The starting design was a nanobody whose three CDR loops lay across a mostly helical face of Cmr5, a protein associated with the CRISPR type III-B/RAMP module.

Target sequence: MVQNNLDYFCAEYGMEIAKCAKCKSDETTIQKSLGVLQEDGLFAFILYLESKNDACIKKEIAQLLNKVELTQNANEKNLRKNIQEITRNINDMFLAKDLIEKTLVYARYHAKALKDEEK

Starting nanobody: QVQLQESGGGLVQPGGSLRLSCTASESISSFFRMGWYRQISGKERELVARIYIGYDKIDYSDSVKGRFTITRDNTKNTVYLQMNSLKRGDTAVYYCNALDLLTRDGDKIWGQGTQVTVSS

This is the structural model for those sequences.
Amino acid sequence: MVQNNLDYFCAEYGMEIAKCAKCKSDETTIQKSLGVLQEDGLFAFILYLESKNDACIKKEIAQLLNKVELTQNANEKNLRKNIQEITRNINDMFLAKDLIEKTLVYARYHAKALKDEEK
Amino acid sequence: QVQLQESGGGLVQPGGSLRLSCTASESISSFFRMGWYRQISGKERELVARIYIGYDKIDYSDSVKGRFTITRDNTKNTVYLQMNSLKRGDTAVYYCNALDLLTRDGDKIWGQGTQVTVSS
């Protein structure tokens, strides 16, 4: 299992997801998208996000995947095609799924912490 | 200030073999990815092989598949590139690279490079 450095990396992307102004129901949307990823896989996950028109998660995921060079020049608009290419290689798929899953876990925790600070 | 020290380059005849080594000044288990890139004279630096630490993912360029093998030894903080069946087109400066993801921006760390020359 990849170690502590991935936790910091994924947590920062998760924080940006949680802070995005367009994600007012962020904890619930983050939790549901994580569930889809875990139960139904990476391609179902991206289709779910598109059905919710959630630009924040897609943007940060694209930046994450570009940084680790699983994708080149991915963005919110082309993320689905990039995800399709990733799923054609099982090792790429496992890496992407692991990174995205960690990022969403941290995003949910950040979203909860931000709600607590608003009390 | 992580440093990467390459060794093992040199002159070899076509069909020969070389083994490159890249030793890190810190534990390599903390890196996300390590690999080898090369710059053939007059061309841009290109991927040769890389290994994602903690995953079953190794990338090879098409030009080296079946001939080159990347491995690692965590106890020696070293990554190796075994280069077999060398061709004149493999002549290049070979660079070790590590990707460290301590922050969102990440850091690419490069060695100084080692020359591999394939010539009769």

With each chain numbered sequentially, the nanobody's Phe32, Tyr52 and Tyr55 covered a hydrophobic patch around the target's Leu6 and Leu95. Its Arg33, Arg50 and Lys108 paired with the target's Glu69, and CDR3 reached across to the target's Phe9 and Tyr13. All structures and binding changes here were predictions, not measurements.

## Round 1: Tyr55 to Leu

Tyr55 in CDR2 rested against the target's Leu6, Leu95 and Asp98 and hydrogen-bonded to that aspartate. With leucine there, predicted binding was far weaker. No reliable pose emerged, but the site probably needed the broad ring, its hydroxyl or both.

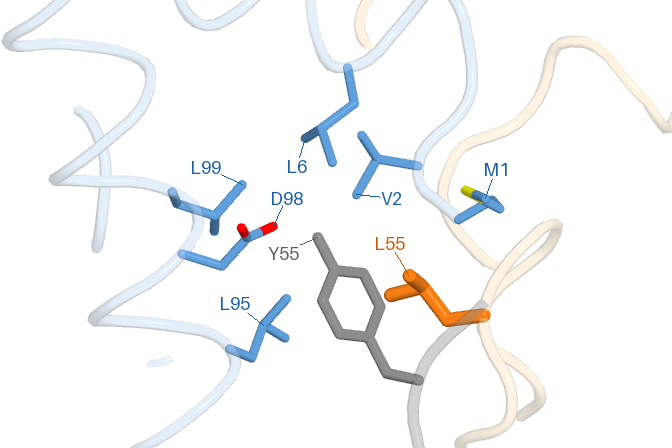
Tyr55 to Leu, with the old side chain gray, the new one orange, and target residues including Leu6, Leu95 and Asp98 blue. Only one of the repeated predictions is pictured each time, with dashes for its possible hydrogen bonds; the description keeps to bonds found in a majority of the models.

## Round 2: Arg104 to Val

Arg104 in CDR3 lay along the target's Glu12 and Tyr13, with a salt bridge to Glu60 and a hydrogen bond to Gln63. Computed binding fell sharply with valine, and the nanobody could not be placed with confidence. A short, neutral side chain presumably could not serve this acidic patch.

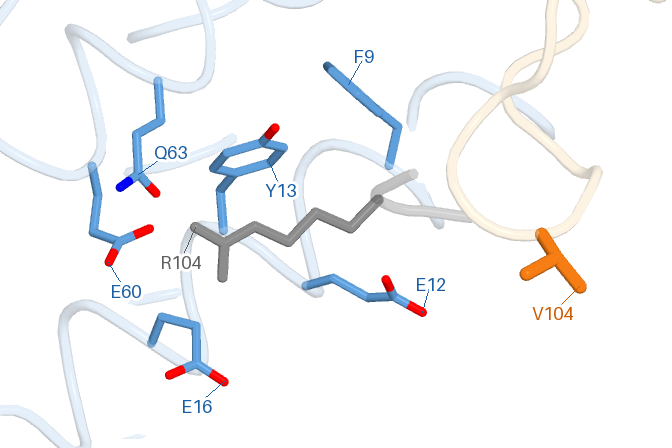
Arg104 to Val, overlaid on the earlier pose, with target Glu12, Tyr13, Glu60 and Gln63.

## Round 3: Gly106 to Ala

Gly106 in CDR3 had no consistent contact with the target. Alanine strengthened predicted binding and entered the working design. The backbones of Ala106 and Arg104 now hydrogen-bonded to the target's Lys67, replacing a bond from the binder's Asp105, and Leu101 reached the target's Leu6. The methyl group may have restricted the loop to a useful shape.

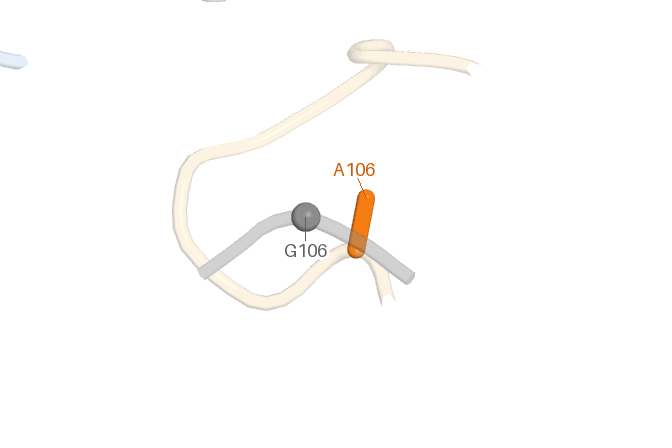
Gly106 to Ala, with no target residue near enough to draw.

## Round 4: Arg50 to Asn and Arg104 to Tyr

Arg50 in CDR2 paired with the target's Glu69, while Arg104 now lay against its Phe9 and Tyr13 and formed salt bridges with Glu12 and Glu16. Replacing both made predicted binding much weaker and left no dependable pose. Losing two positive charges opposite glutamates was a plausible cause, though their shares could not be separated.

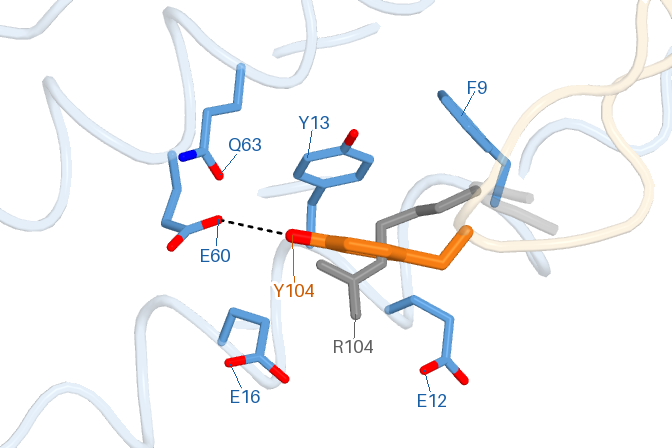
Arg104 to Tyr, with target Phe9, Glu12, Tyr13 and Glu16.

## Round 5: Asp100 to Ser

Asp100 in CDR3 only grazed the target's Asn5. Computed binding went down with serine. The new residue brushed the target's Val2 and Asn5, while Tyr55 came away from the target's Leu6 and Arg104 from its Phe9. The local contacts explained little, so the cost may have been indirect.

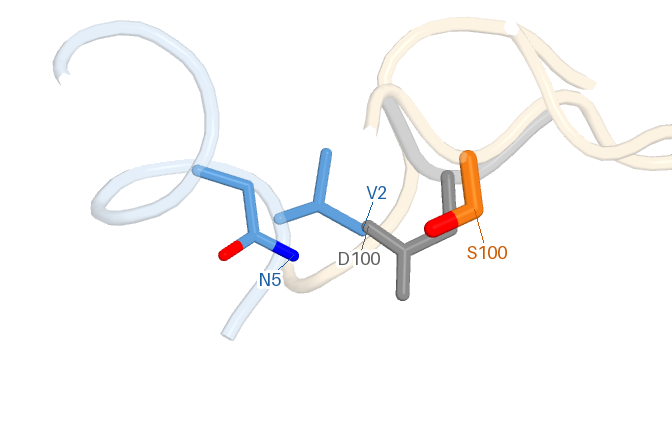
Asp100 to Ser beside target Val2 and Asn5.

## Round 6: Gly54 to Glu

Gly54 in CDR2 made no lasting contact. Glutamate left predicted binding far weaker, even though it touched the target's Val2 and hydrogen-bonded to Gln3. The nearby Asp56 lost its backbone bond to the target's Asn91, suggesting that this loop relied on glycine's small size or backbone freedom.

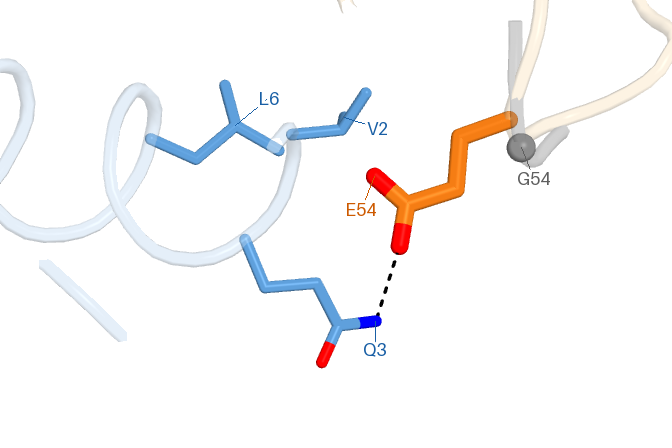
Gly54 to Glu near target Val2, Gln3 and Leu6.

## Round 7: Asp56 to Asn

Asp56 in CDR2 held the target's Asn91 through a backbone hydrogen bond. Computed binding was essentially unchanged with asparagine, and the edit was not kept. The bond survived, so the side chain's charge seemed to matter little.

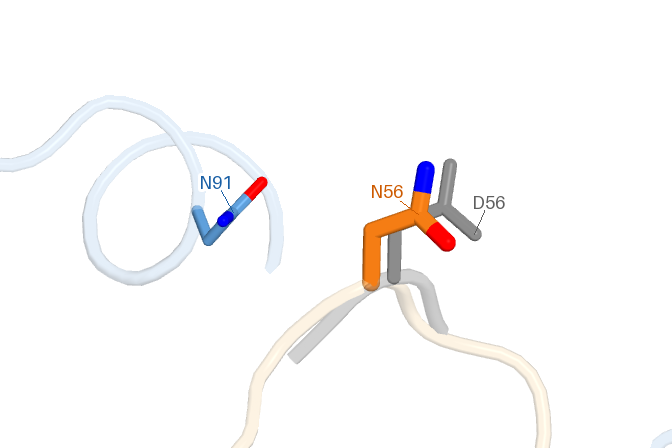
Asp56 to Asn beside target Asn91.

## Round 8: Ala106 to Leu

Ala106 met the target's Lys67 through its backbone. Enlarging it to leucine weakened predicted binding. Leu106 leaned on the target's Phe9 and Lys67, but the backbone bond disappeared, and Arg104 lost its hold on the target's Phe9 and Glu16. The extra bulk probably displaced better interactions than it supplied.

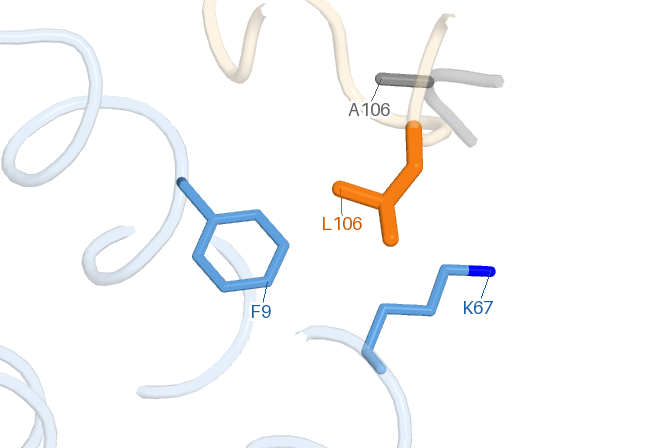
Ala106 to Leu with target Phe9 and Lys67.

## Round 9: Lys57 to Ile

Lys57 in CDR2 ran past the target's Asn91 and Leu95 and formed a salt bridge with Asp92. Computed binding went up with isoleucine, which was carried forward. Ile57 still touched Asn91 and Leu95 and added the target's Phe94, while Asp59 gained a hydrogen bond to the target's Asn91. Better hydrophobic packing apparently outweighed the loss of both the lysine's salt bridge and the one from Arg50 to the target's Glu69.

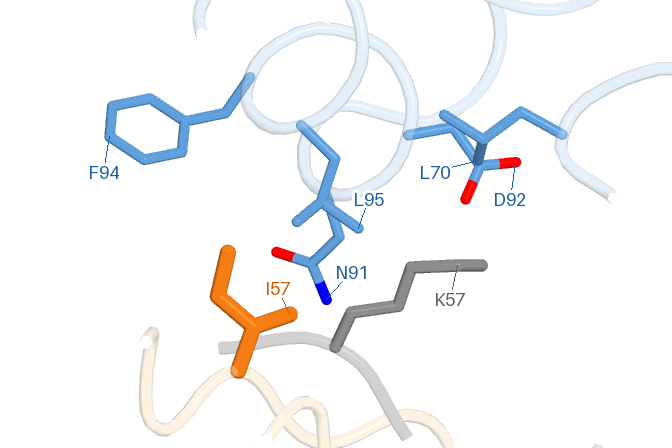
Lys57 to Ile among target Asn91, Asp92, Phe94 and Leu95.

## Round 10: Asp56 to Asn and Thr103 to Gly

By now Asp56 had no regular partner on the target, and Thr103 in CDR3 sat against the target's Glu12. Predicted binding was stronger with the pair, and both joined the working design. Asn56 stayed out of contact, while Gly103 skimmed the target's Tyr8, Phe9 and Glu12. Glycine may have let CDR3 settle against that helix. The neutral result for Asn56 in round 7 supported this reading, although it came from an earlier design.

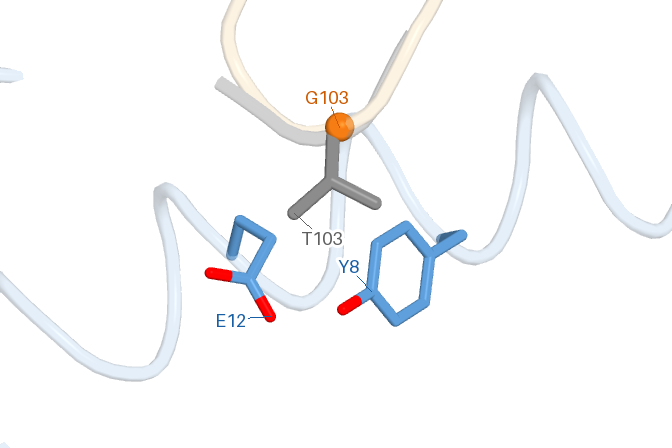
Thr103 to Gly near target Tyr8 and Glu12.

## Round 11: Ser30 to Tyr and Arg104 to Thr

Ser30 in CDR1 lightly touched the target's Asn5, and Arg104 engaged its Glu12, Tyr13, Glu60 and Gln63. Computed binding dropped steeply. The pose shifted, with Tyr30 against the target's Met1 and backbone-bonded to Asn5, but Thr104 held nothing. Given round 2, the missing arginine was the likelier cause, though tyrosine could have contributed.

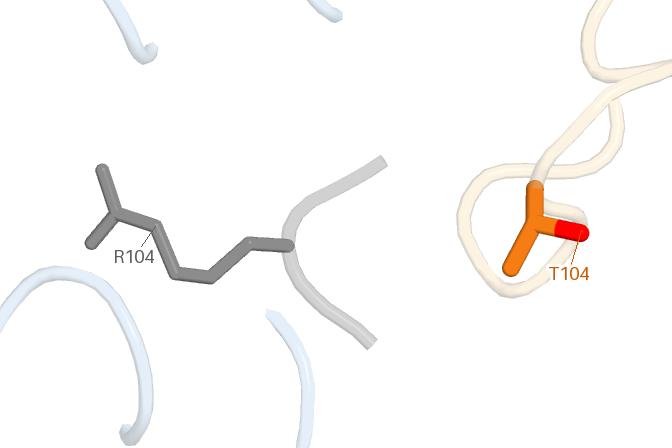
Arg104 to Thr, with the old binder overlaid on the new pose and no target residue in range.

## Round 12: Asp100 to Lys

Asp100 still made only glancing contact with the target's Asn5. Reversing its charge left predicted binding about the same, so aspartate stayed. Lysine touched Asn5 just as lightly, which argued against lost negative charge as the reason for serine's earlier cost.

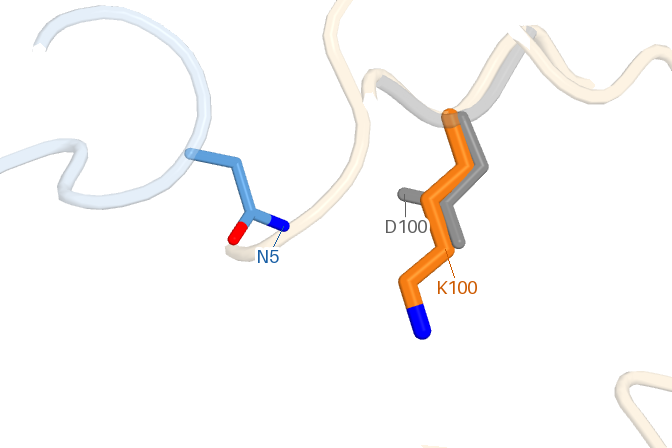
Asp100 to Lys beside target Asn5.

## Round 13: Leu99 to Arg

The binder's Leu99, in CDR3, nestled against the target's Val68. Predicted binding became far weaker with arginine. Arg99 gained a salt bridge to the target's Glu69 and a hydrogen bond to the backbone of Lys67, but sat near that lysine's positive charge. Repulsion and lost hydrophobic packing probably outweighed the new bonds.

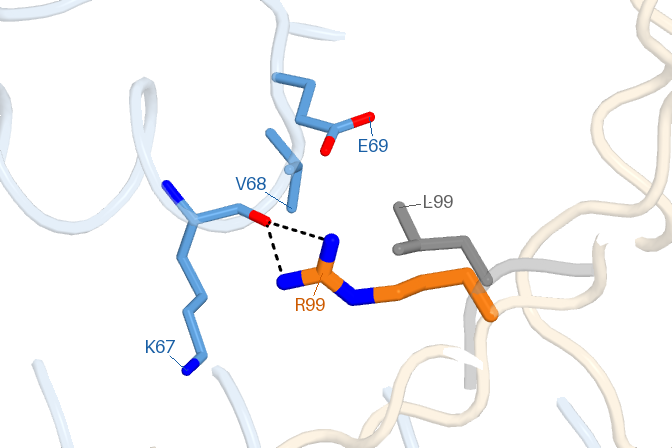
Leu99 to Arg with target Lys67, Val68 and Glu69.

## Round 14: Met34 to Val

Met34 in CDR1 had no stable contact with Cmr5. Computed binding held roughly level with valine, and methionine was retained. Valine also stayed clear of the target, consistent with a position outside the interface.

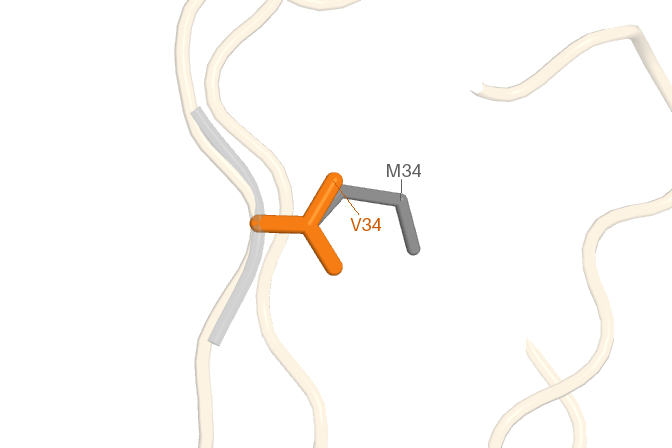
Met34 to Val, with no target residue close enough to show.

## Round 15: Ser29 to Asn

Ser29 in CDR1 lacked a steady partner on the target. Asparagine made no appreciable difference to predicted binding and was not adopted. It added a backbone hydrogen bond to the target's Gln3, perhaps worth little so near the end of the chain.

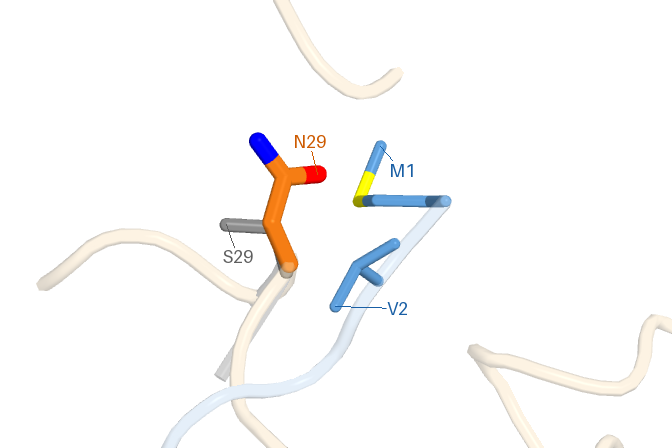
Ser29 to Asn near target Met1 and Val2.

## Round 16: Asp59 to Trp

Asp59 in CDR2 hydrogen-bonded to the target's Asn91 while lying close to the like-charged Asp92. Tryptophan brought computed binding down. It removed the repulsion but made no steady contact of its own, suggesting that the small polar residue's hydrogen bond was worth the awkward charge.

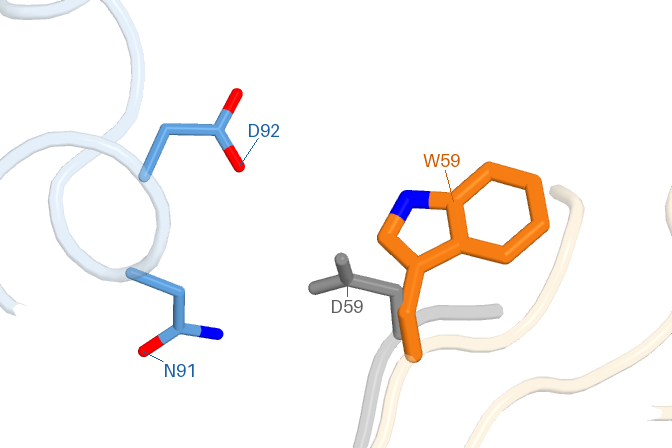
Asp59 to Trp beside target Asn91 and Asp92.

## Round 17: Tyr52 to His and Arg104 to Ser

Tyr52 in CDR2 covered the target's Leu95, and Arg104 still spanned its Glu12, Tyr13, Glu60 and Gln63. Together the edits gave much weaker predicted binding. His52 kept the Leu95 contact, whereas Ser104 disengaged and Asp105 lost a salt bridge to the target's Lys67. This again pointed to the arginine without clearing the histidine.

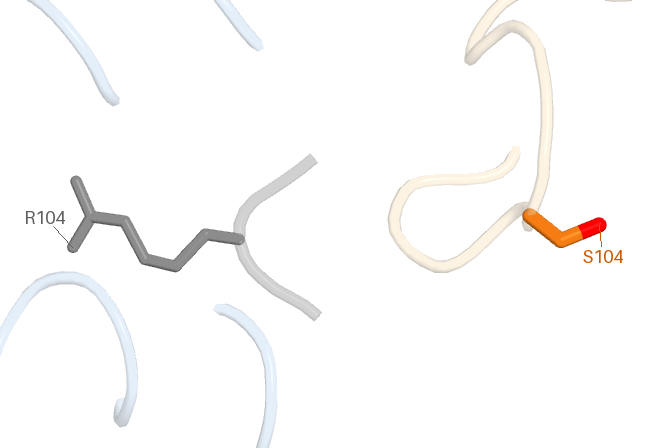
Arg104 to Ser, with the old binder superposed on the new pose and no target residue near enough to draw.

## The final design and what Cmr5 favored

The best design was the working design from round 10, carrying Asp56 to Asn, Lys57 to Ile, Thr103 to Gly and Gly106 to Ala. Its predicted binding was far stronger than the starting design's, and its interface was modelled with confidence.

Final nanobody: QVQLQESGGGLVQPGGSLRLSCTASESISSFFRMGWYRQISGKERELVARIYIGYNIIDYSDSVKGRFTITRDNTKNTVYLQMNSLKRGDTAVYYCNALDLLGRDADKIWGQGTQVTVSS

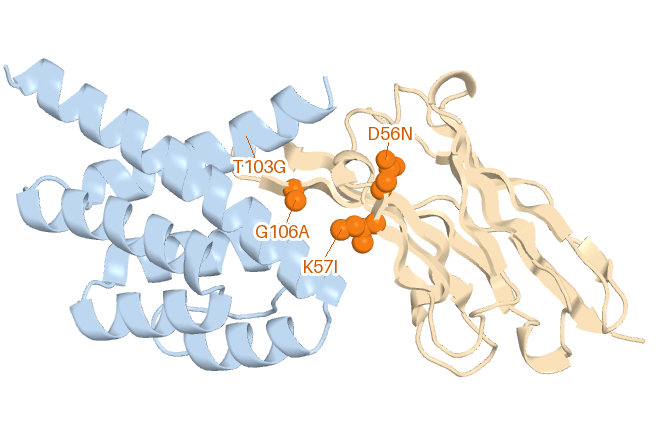
The final complex, with the target pale blue, the binder pale orange and side chains that differ from the start as orange spheres.

The predictions favored hydrophobic cover for the target's Leu6, Val68, Phe94 and Leu95: tyrosine at binder position 55, also bonding to the target's Asp98, isoleucine at 57 and leucine at 99. The binder's Phe32, Tyr52 and Leu101 extended that cover, and Arg33 and Lys108 paired with the target's Glu69, though none was tested alone. The acidic patch around the target's Glu12 and Glu60 favored a long, positive side chain at 104, and every variant lacking that arginine had far weaker predicted binding.

Around these anchors, the models preferred small residues: Gly54, Ala106, probably Gly103, and a hydrogen-bonding Asp59. They disfavored serine at 100, glutamate at 54, bulk at 59 or 106, and a positive charge at 99 beside the target's Lys67.